Mutations in a minibinder against a Vibrio helix-turn-helix protein

The starting design is a 78-residue minibinder with three helices, the second and third of which lie against a helix-turn-helix domain-containing protein from Vibrio. All structures here, and all gains, losses and ties in binding, are computed estimates rather than measurements.

Target sequence: MDNVNMSIGEVLKERRIELVIKQEDLAEQMDVTVQTVSKWERGITEPKATQVAKLAKALKLTEREICQGEKDQITQLDPFEFMKLVGPCMKRISETEVIMTMYEYVDDKQGFINSLAEQSNRPLFTSKERDKSQARNMLALYENGSISFNNEQEEQRCLEVWKRTLSE

Starting binder: EIVSKKRLERAEKFAERLIELAEKKGASEITISTYIGALNLIKKLIKKADKSPNGKEIEVSKQIMKTIMFIYFEGLNN

Folding the sequences together gives this model.
């Protein structure tokens, strides 16, 4: 089973919960039993084609979203959900496979490379430059008031580490 | 950029776990201090979100969002 594509039941359940609708309430709207809604959500049975149209209206989804087990592209891809899906994949595939996938799916390859280079602190691919970038970011956030420590010893230790890292 | 309180709370849990794991594994001081700094940032943001008009989300700078996403990425991969 492909974990990237949600089942029809999973789509229905997730959206019902997002709208704060009880199974009983959805069952009433659909003119079916609560058991029928529960079976749909668990994937035991599937709604009929005519019921899909009613479900789309009741749950404010398109029929495409229900039938394909994914939300419509009109709902913008959430970067946090993107990371949630990508993270496990990166643990199971090689860096080469990740790079080859990027090559295949990035339309503006030169723009992508230029953006990475612009954002990279060359030679950022050394651990030393990565460490300095982290320290610089943390100090900037501390100095503009974004970070507040409750523990003075922790605060002094972090500041010492960040300042030392930048001086190395 | 907009981040929900629910996502900040999840990031807080990731940061706490990351610090514990990093200390147990003997990670570098810069790694540990980065996680600690991020945790304190996130805790302050949660308090700020509690005081917001809807109590559910807040607007943050791009720099802050990158820091939150960094913690998410680290938590998902460790």
């Amino acid at each position: 089973m492909d974990n990237v594509n949600m089942s029809i039941g999973e789509v229905l359940k997730e959206r019902r919960i997002e709208l704060v609708i009880k199974q009983e309430d959805l069952a009433e709207q659909m003119d079916v039993t609560v058991q029928t809604v529960s079976k749909w959500e668990r994937g035991i049975t599937e709604p009929k084609a005519t019921q899909v149209a009613k479900l789309a209206k009741a749950l404010k989804l398109t029929e495409r979203e229900i039938c394909q087990g994914e939300k419509d592209q009109i709902t913008q891809l959430d970067p946090f959900e993107f990371m949630k899906l990508v993270g496990p994949c990166m643990k199971r595939i090689s860096e080469t496979e990740v790079i080859m996938t990027m090559y295949e799916y990035v339309d503006d390859k030169q723009g992508f490379i230029n953006s990475l280079a612009e954002q990279s602190n060359r030679p950022l691919f050394t651990s030393k430059e990565r460490d300095k970038s982290q320290a610089r970011n943390m100090l900037a956030l501390y100095e503009n008031g974004s970070i507040s420590f409750n523990n003075e010893q922790e605060e002094q230790r972090c500041l010492e580490v960040w300042k030392r890292t930048l001086s190395e | 950029e907009i981040v929900s309180k629910k996502r900040l709370e999840r990031a807080e849990k990731f940061a706490e776990r990351l610090i514990e794991l990093a200390e147990k594994k003997g990670a570098s001081e810069i790694t540990i201090s980065t996680y600690i700094g991020a945790l304190n940032l996130i805790k302050k943001l949660i308090k700020k979100a509690d005081k917001s008009p809807n109590g559910k989300e807040i607007e943050v700078s791009k720099q802050i969002m990158k820091t939150i996403m960094f913690i998410y990425f680290e938590g998902l991969n460790n």

Among the residues named below, those numbered 78 or higher are the target's and the rest are the binder's. Helix 2 runs along the target's helical stretch from Glu154 to Thr165 and meets its loop at Gly145 to Phe149. Helix 3 reaches Asn137, Leu141 and a patch around Phe80. Each candidate is built on and compared with the baseline, the best design so far.

The first candidate changes glutamate 29 to aspartate, glycine 37 to alanine and threonine 67 to asparagine. Glu29 pairs with Arg164, Gly37 grazes Met138, Ile147 and Trp162, and Thr67 hydrogen-bonds to Asn137. According to the prediction, the mutations make the binder worse at holding the target, and they are dropped. Asp29 and Asn67 keep the old contacts, while Ala37 presses on Ile147 and Trp162. The binder shifts, perhaps because the added methyl lacks room.

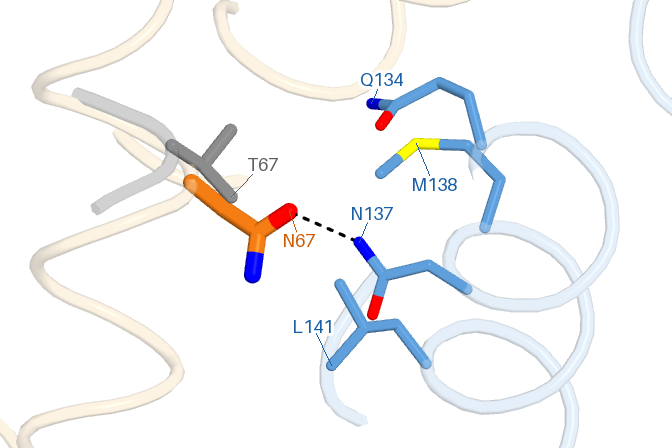
Threonine 67 to asparagine beside Asn137 and Leu141, with the old side chain gray, the new one orange and target residues blue. Here and below, any dashes link polar atoms that lie close in one sampled model; the description keeps to bonds found in a majority of the models.

The next candidate changes alanine 38 to tryptophan, asparagine 40 to tyrosine and glutamine 63 to tyrosine. Ala38 lies near Met138, while Asn40 and Gln63 hydrogen-bond to Glu154 and Asn137, respectively. Predicted binding moves in neither direction, so the baseline stands. Trp38 rests on Met138 and Tyr40 bonds to both Asn150 and Glu154, but positions 63 and 67 lose their bonds to Asn137. The gains and losses may cancel.

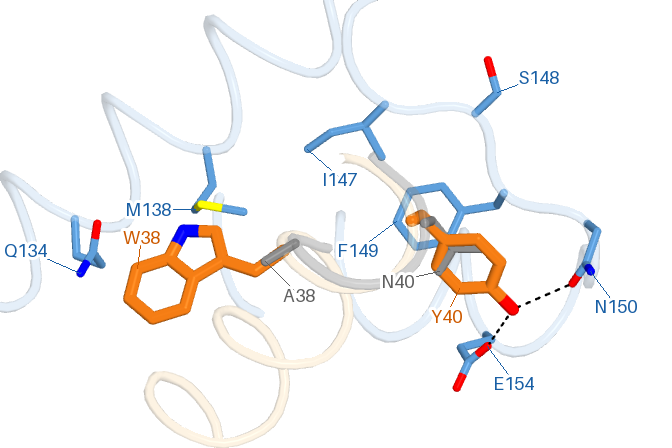
Asparagine 40 to tyrosine and alanine 38 to tryptophan, with target Met138, Phe149, Asn150 and Glu154.

Serine 33 to phenylalanine comes with lysine 44 to tyrosine and asparagine 77 to histidine. Ser33 hydrogen-bonds to Trp162, Lys44 bonds to Ser148 and the Gly145 backbone, and Asn77 touches Lys91. Their computed effect is to weaken binding. Phe33 and Tyr44 still lie against the target but make none of those bonds, and His77 hardly reaches Lys91. Aromatic bulk seems a poor substitute for these polar contacts.

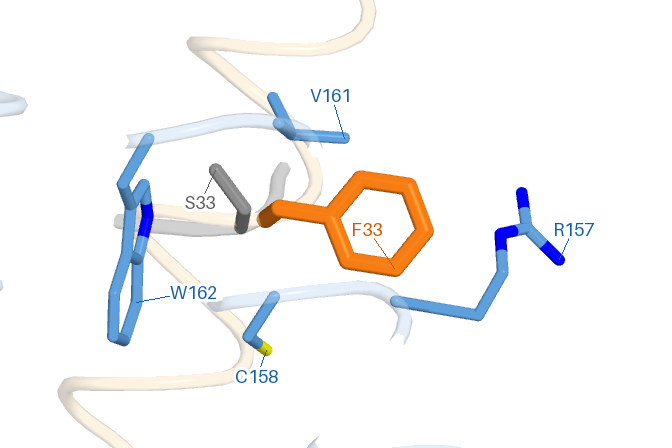
Serine 33 to phenylalanine, with target Arg157, Cys158, Val161 and Trp162.

Another candidate changes arginine 7 to tyrosine, alanine 27 to glutamate and serine 33 to threonine. Arg7, in helix 1, forms salt bridges with Asp78 and Glu81, Ala27 sits in a loop without a steady partner, and Ser33 bonds to Trp162. The prediction has this binder holding the target better, and it becomes the baseline. Thr33 keeps the bond and adds contact with Arg157, while Tyr7 and Glu27 make no lasting contact. The binder moves, Glu23 pairs with Arg157, and Glu29 leaves Arg164. Threonine plausibly helps by adding a methyl while retaining the hydroxyl, although its share is not isolated.

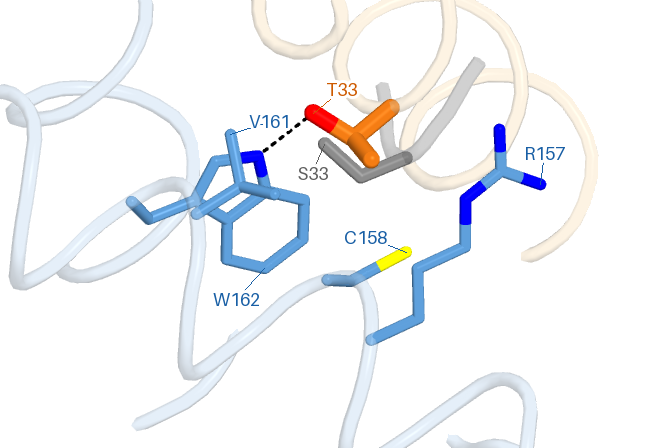
Serine 33 to threonine, with target Arg157, Cys158, Val161 and Trp162.

Isoleucine 32 to methionine, isoleucine 64 to leucine and phenylalanine 73 to tryptophan follow. Ile32 brushes Arg157, Ile64 brushes Leu141 and Ser146, and Phe73 rests on Tyr103. The direction of predicted binding is downward. Met32 stays marginal, Leu64 meets Leu141, and Trp73 lies on Met83 and Gly87. The binder shifts and loses the Glu23 salt bridge, which may outweigh the new packing.

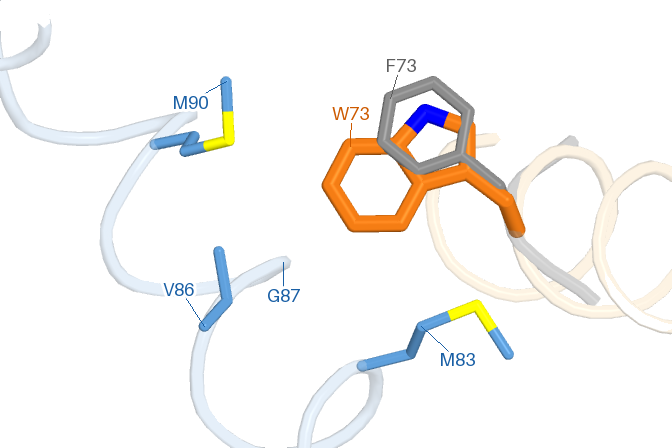
Phenylalanine 73 to tryptophan near target Met83 and Gly87, with the old binder overlaid on the new pose.

The next mutations are isoleucine 32 to lysine, leucine 41 to phenylalanine and glutamate 74 to aspartate. Ile32 skirts Arg157, Leu41 touches Ser146, and Glu74 has no steady partner. Together they are expected to weaken binding. Lys32 puts a positive charge near Arg157, Phe41 reaches Leu141, and Asp74 stays free. Charge repulsion could be responsible, as could the loss of the bonds from Gln63 and Thr67 to Asn137.

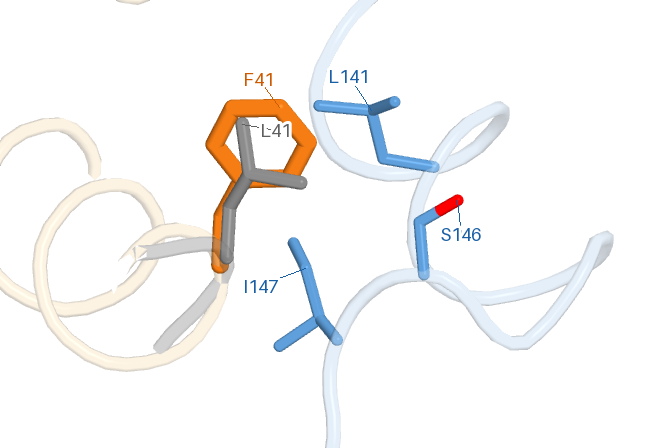
Leucine 41 to phenylalanine, overlaid near target Leu141, Ser146 and Ile147.

Glutamate 1 to serine accompanies threonine 34 to tyrosine and threonine 67 to valine. Glu1 lies near the like-charged Glu95, Thr34 touches Gln134, and Thr67 contacts Asn137 and Leu141. As modelled, the binder becomes better at holding the target, and all three mutations are carried forward. Ser1 makes no steady contact, while Tyr34 keeps Gln134 and joins Val67 on Met138 in a shifted pose. Covering this nonpolar methionine and removing a repulsion may more than repay the lost bond to Asn137.

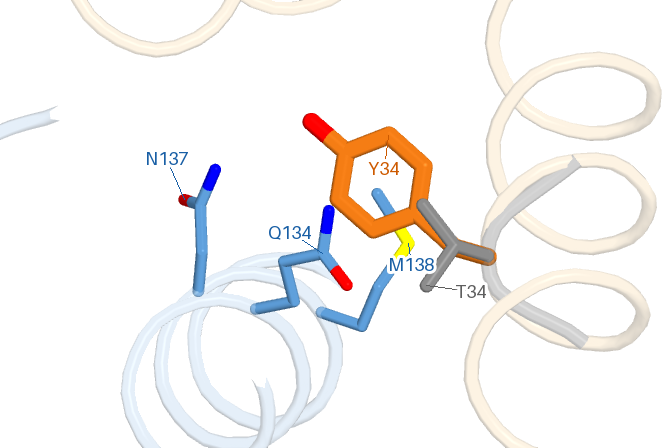
Threonine 34 to tyrosine, overlaid near target Gln134, Asn137 and Met138.

The following candidate changes glycine 37 to glutamine, leucine 41 to phenylalanine and isoleucine 68 to valine. Gly37 faces Met138, Ile147 and Trp162, Leu41 lies on Ser146 and Ile147, and Ile68 touches Phe80. Predicted binding heads sharply downward. No reliable placement of the binder emerges, so contacts cannot explain the result, though crowding at position 37 is a possibility.

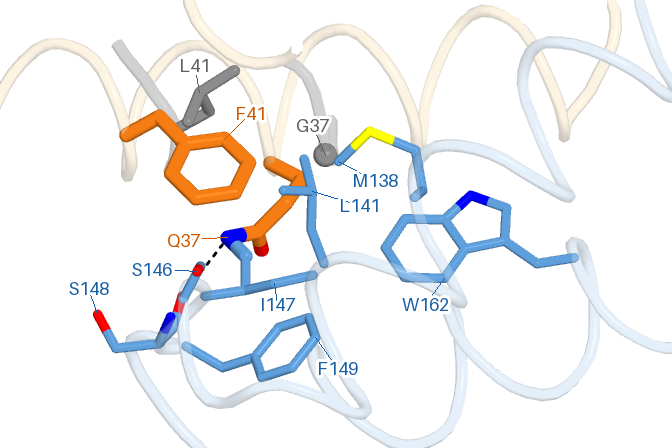
Glycine 37 to glutamine and leucine 41 to phenylalanine, with target Met138, Leu141, Ile147 and Trp162.

Within helix 2, isoleucine 30 to glutamine is combined with isoleucine 36 to asparagine and leucine 41 to valine. Ile30 sits among Asp131, Ala135 and Val161, Ile36 against Glu154 and Cys158, and Leu41 on the target loop. The modelled effect is to weaken binding greatly. Gln30 bonds to Thr165 but leaves Ala135 and Val161, Asn36 scarcely reaches its neighbours, and Val41 retains only Ile147. Asn40 also loses its bond to Glu154. Reduced nonpolar packing is a likely cause.

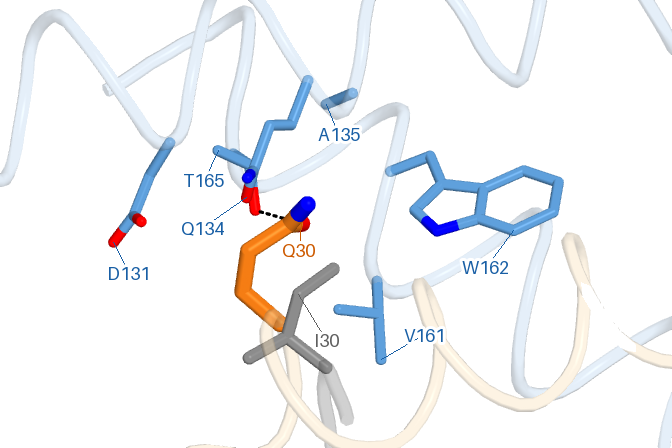
Isoleucine 30 to glutamine, with target Asp131, Ala135, Val161 and Thr165.

Next come alanine 11 to methionine, isoleucine 30 to methionine, lysine 66 to leucine and tyrosine 72 to glutamate. Ala11 has no steady partner, Ile30 contacts Asp131, Ala135 and Val161, Lys66 grazes Gln119, and Tyr72 rests on Phe80. According to the prediction, the binder holds the target better, making this the baseline. Met30 keeps the isoleucine's contacts and adds Gln134, Trp162 and Thr165. The other new residues make no lasting contact, and helix 3 loses packing at Phe80 and Met83. A flexible methionine filling the space between target helices is a plausible explanation, though it is not tested alone.

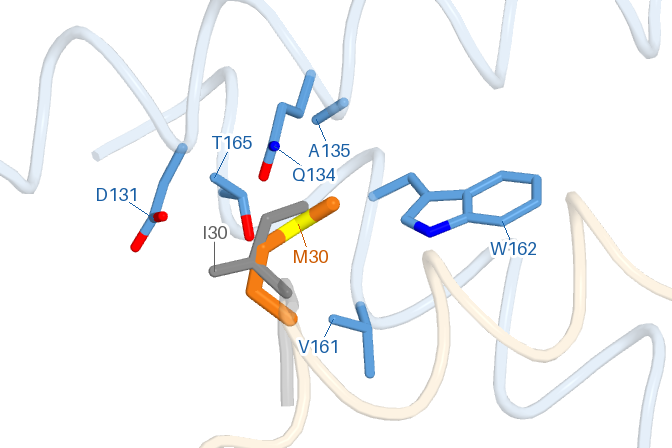
Isoleucine 30 to methionine, with target Gln134, Ala135, Val161, Trp162 and Thr165.

Glutamate 16 to lysine is tried with asparagine 40 to glutamine and phenylalanine 70 to tyrosine. Glu16 is free of the target, Asn40 contacts Phe149 and bonds to Glu154, and Phe70 skims Gln134. Computed binding shows no clear direction, and the baseline is retained. Each replacement behaves like its predecessor, with Gln40 preserving the bond, which suggests that either amide fits.

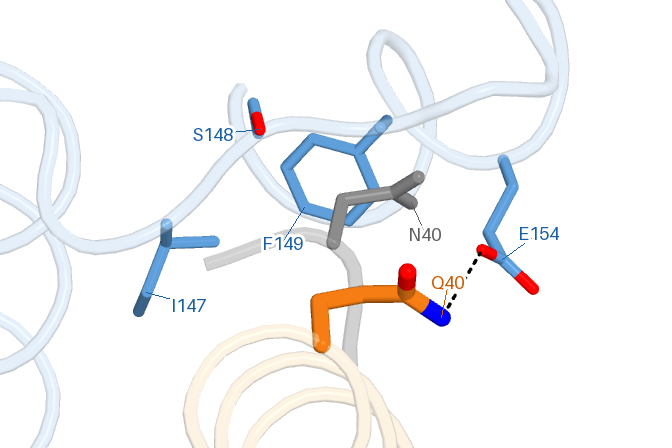
Asparagine 40 to glutamine, with target Phe149 and Glu154.

A further candidate changes glutamate 23 to tyrosine, leucine 41 to phenylalanine and lysine 44 to histidine. Glu23 pairs with Arg157, while Leu41 and Lys44 hold the target loop. These mutations are predicted to weaken binding severely. Tyr23 replaces the salt bridge with a hydrogen bond, and His44 touches Ser146 without lysine's bonds. Phe41 again reaches Leu141 as Gln63 loses Asn137 and Leu141, suggesting that the ring displaces it.

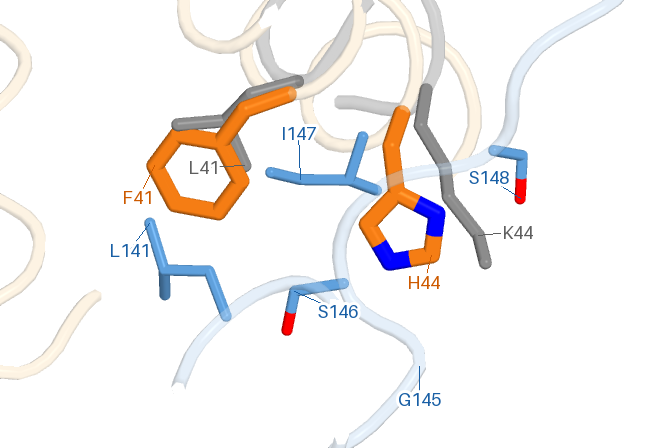
Leucine 41 to phenylalanine and lysine 44 to histidine, with target Leu141 and Gly145 to Ser148.

Glutamate 23 to asparagine, lysine 44 to glutamate and isoleucine 64 to leucine are then combined. Glu23 pairs with Arg157, Lys44 bonds to Gly145 and Ser148, and Ile64 lies near Leu141. The prediction makes this binder worse at holding the target. Leu64 settles on Leu141, but Asn23 hardly meets Arg157 and Glu44 merely touches Ser148. The lost charge pair probably matters, as may glutamate's inability to donate hydrogen bonds as lysine does.

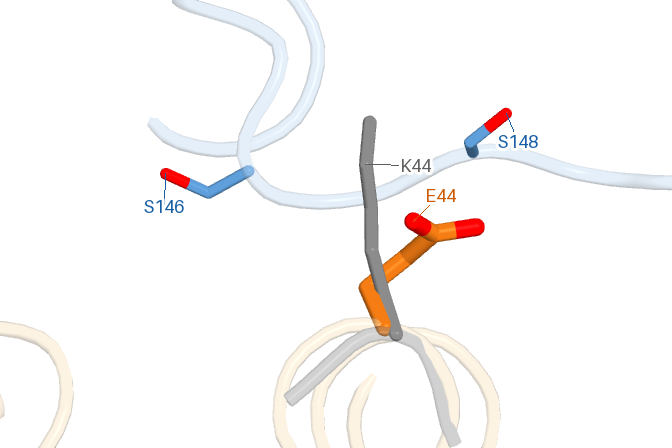
Lysine 44 to glutamate, overlaid near target Ser146 and Ser148.

Another candidate changes glutamate 23 to tryptophan, threonine 33 to methionine and isoleucine 36 to tyrosine. Glu23 pairs with Arg157, Thr33 bonds to Trp162, and Ile36 lies on Glu154 and Cys158. Expected binding moves downward. Trp23 has no steady contact, Met33 packs without the hydrogen bond, and Tyr36 loses Cys158. A restored salt bridge from Glu29 to Arg164 apparently cannot compensate.

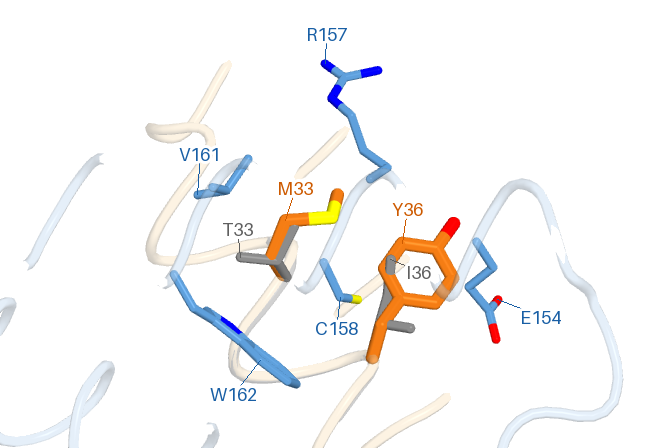
Threonine 33 to methionine and isoleucine 36 to tyrosine, overlaid near target Glu154, Cys158 and Trp162.

Glutamate 23 to leucine comes with glycine 37 to asparagine and asparagine 40 to phenylalanine. Glu23 and Asn40 make polar contacts with Arg157 and Glu154, and Gly37 grazes Met138, Ile147 and Trp162. Their computed effect is to weaken binding greatly. Leu23 and Phe40 lose touch with the target, while Asn37 presses on Met138, Phe149 and Trp162. Thr33 and Ile36 also lose contacts, as though a side chain at position 37 props helix 2 away.

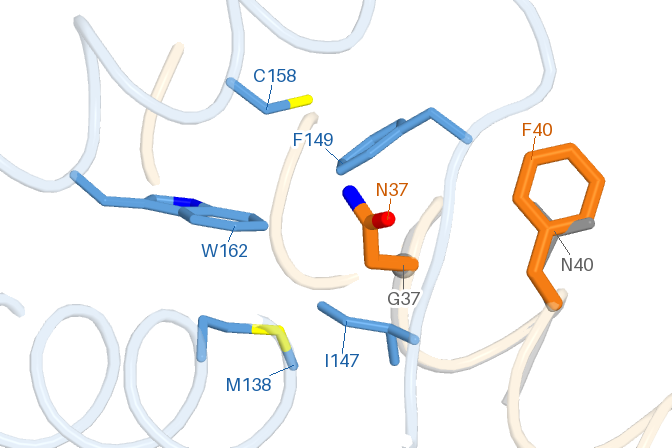
Glycine 37 to asparagine and asparagine 40 to phenylalanine, overlaid near target Met138, Phe149 and Trp162.

The best design overall is the candidate that introduces Met30, predicted to bind far better than the start and with a confidently modelled interface. It carries Ser1, Tyr7, Met11, Glu27, Met30, Thr33, Tyr34, Leu66, Val67 and Glu72.

Final binder: SIVSKKYLERMEKFAERLIELAEKKGESEMTITYYIGALNLIKKLIKKADKSPNGKEIEVSKQIMLVIMFIEFEGLNN

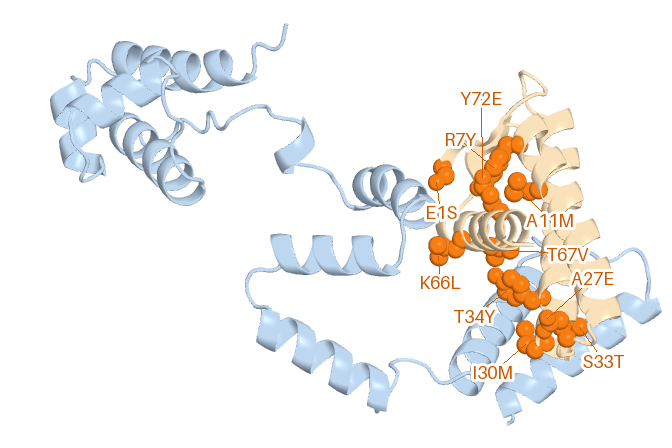
The final complex, with the target pale blue, the binder pale orange and side chains that differ from the start as orange spheres.

The predictions favor an interface carried by helix 2, though each preference is inferred from grouped mutations. They favor a long nonpolar side chain at 30, a small hydroxyl-bearing one at 33 for Trp162, isoleucine at 36, glycine at 37 and leucine at 41, with Tyr34 and Val67 covering Met138. Around this core they favor an acid at 23 for Arg157, a hydrogen-bond donor at 40 for Glu154, and lysine at 44 for the target loop, with Gln63 lying against Asn137 and Leu141. Contact with the Phe80 patch appears dispensable. They disfavor added bulk at 37, large residues at 33, polar amides at 30 and 36, phenylalanine at 41, and positive charge beside Arg157.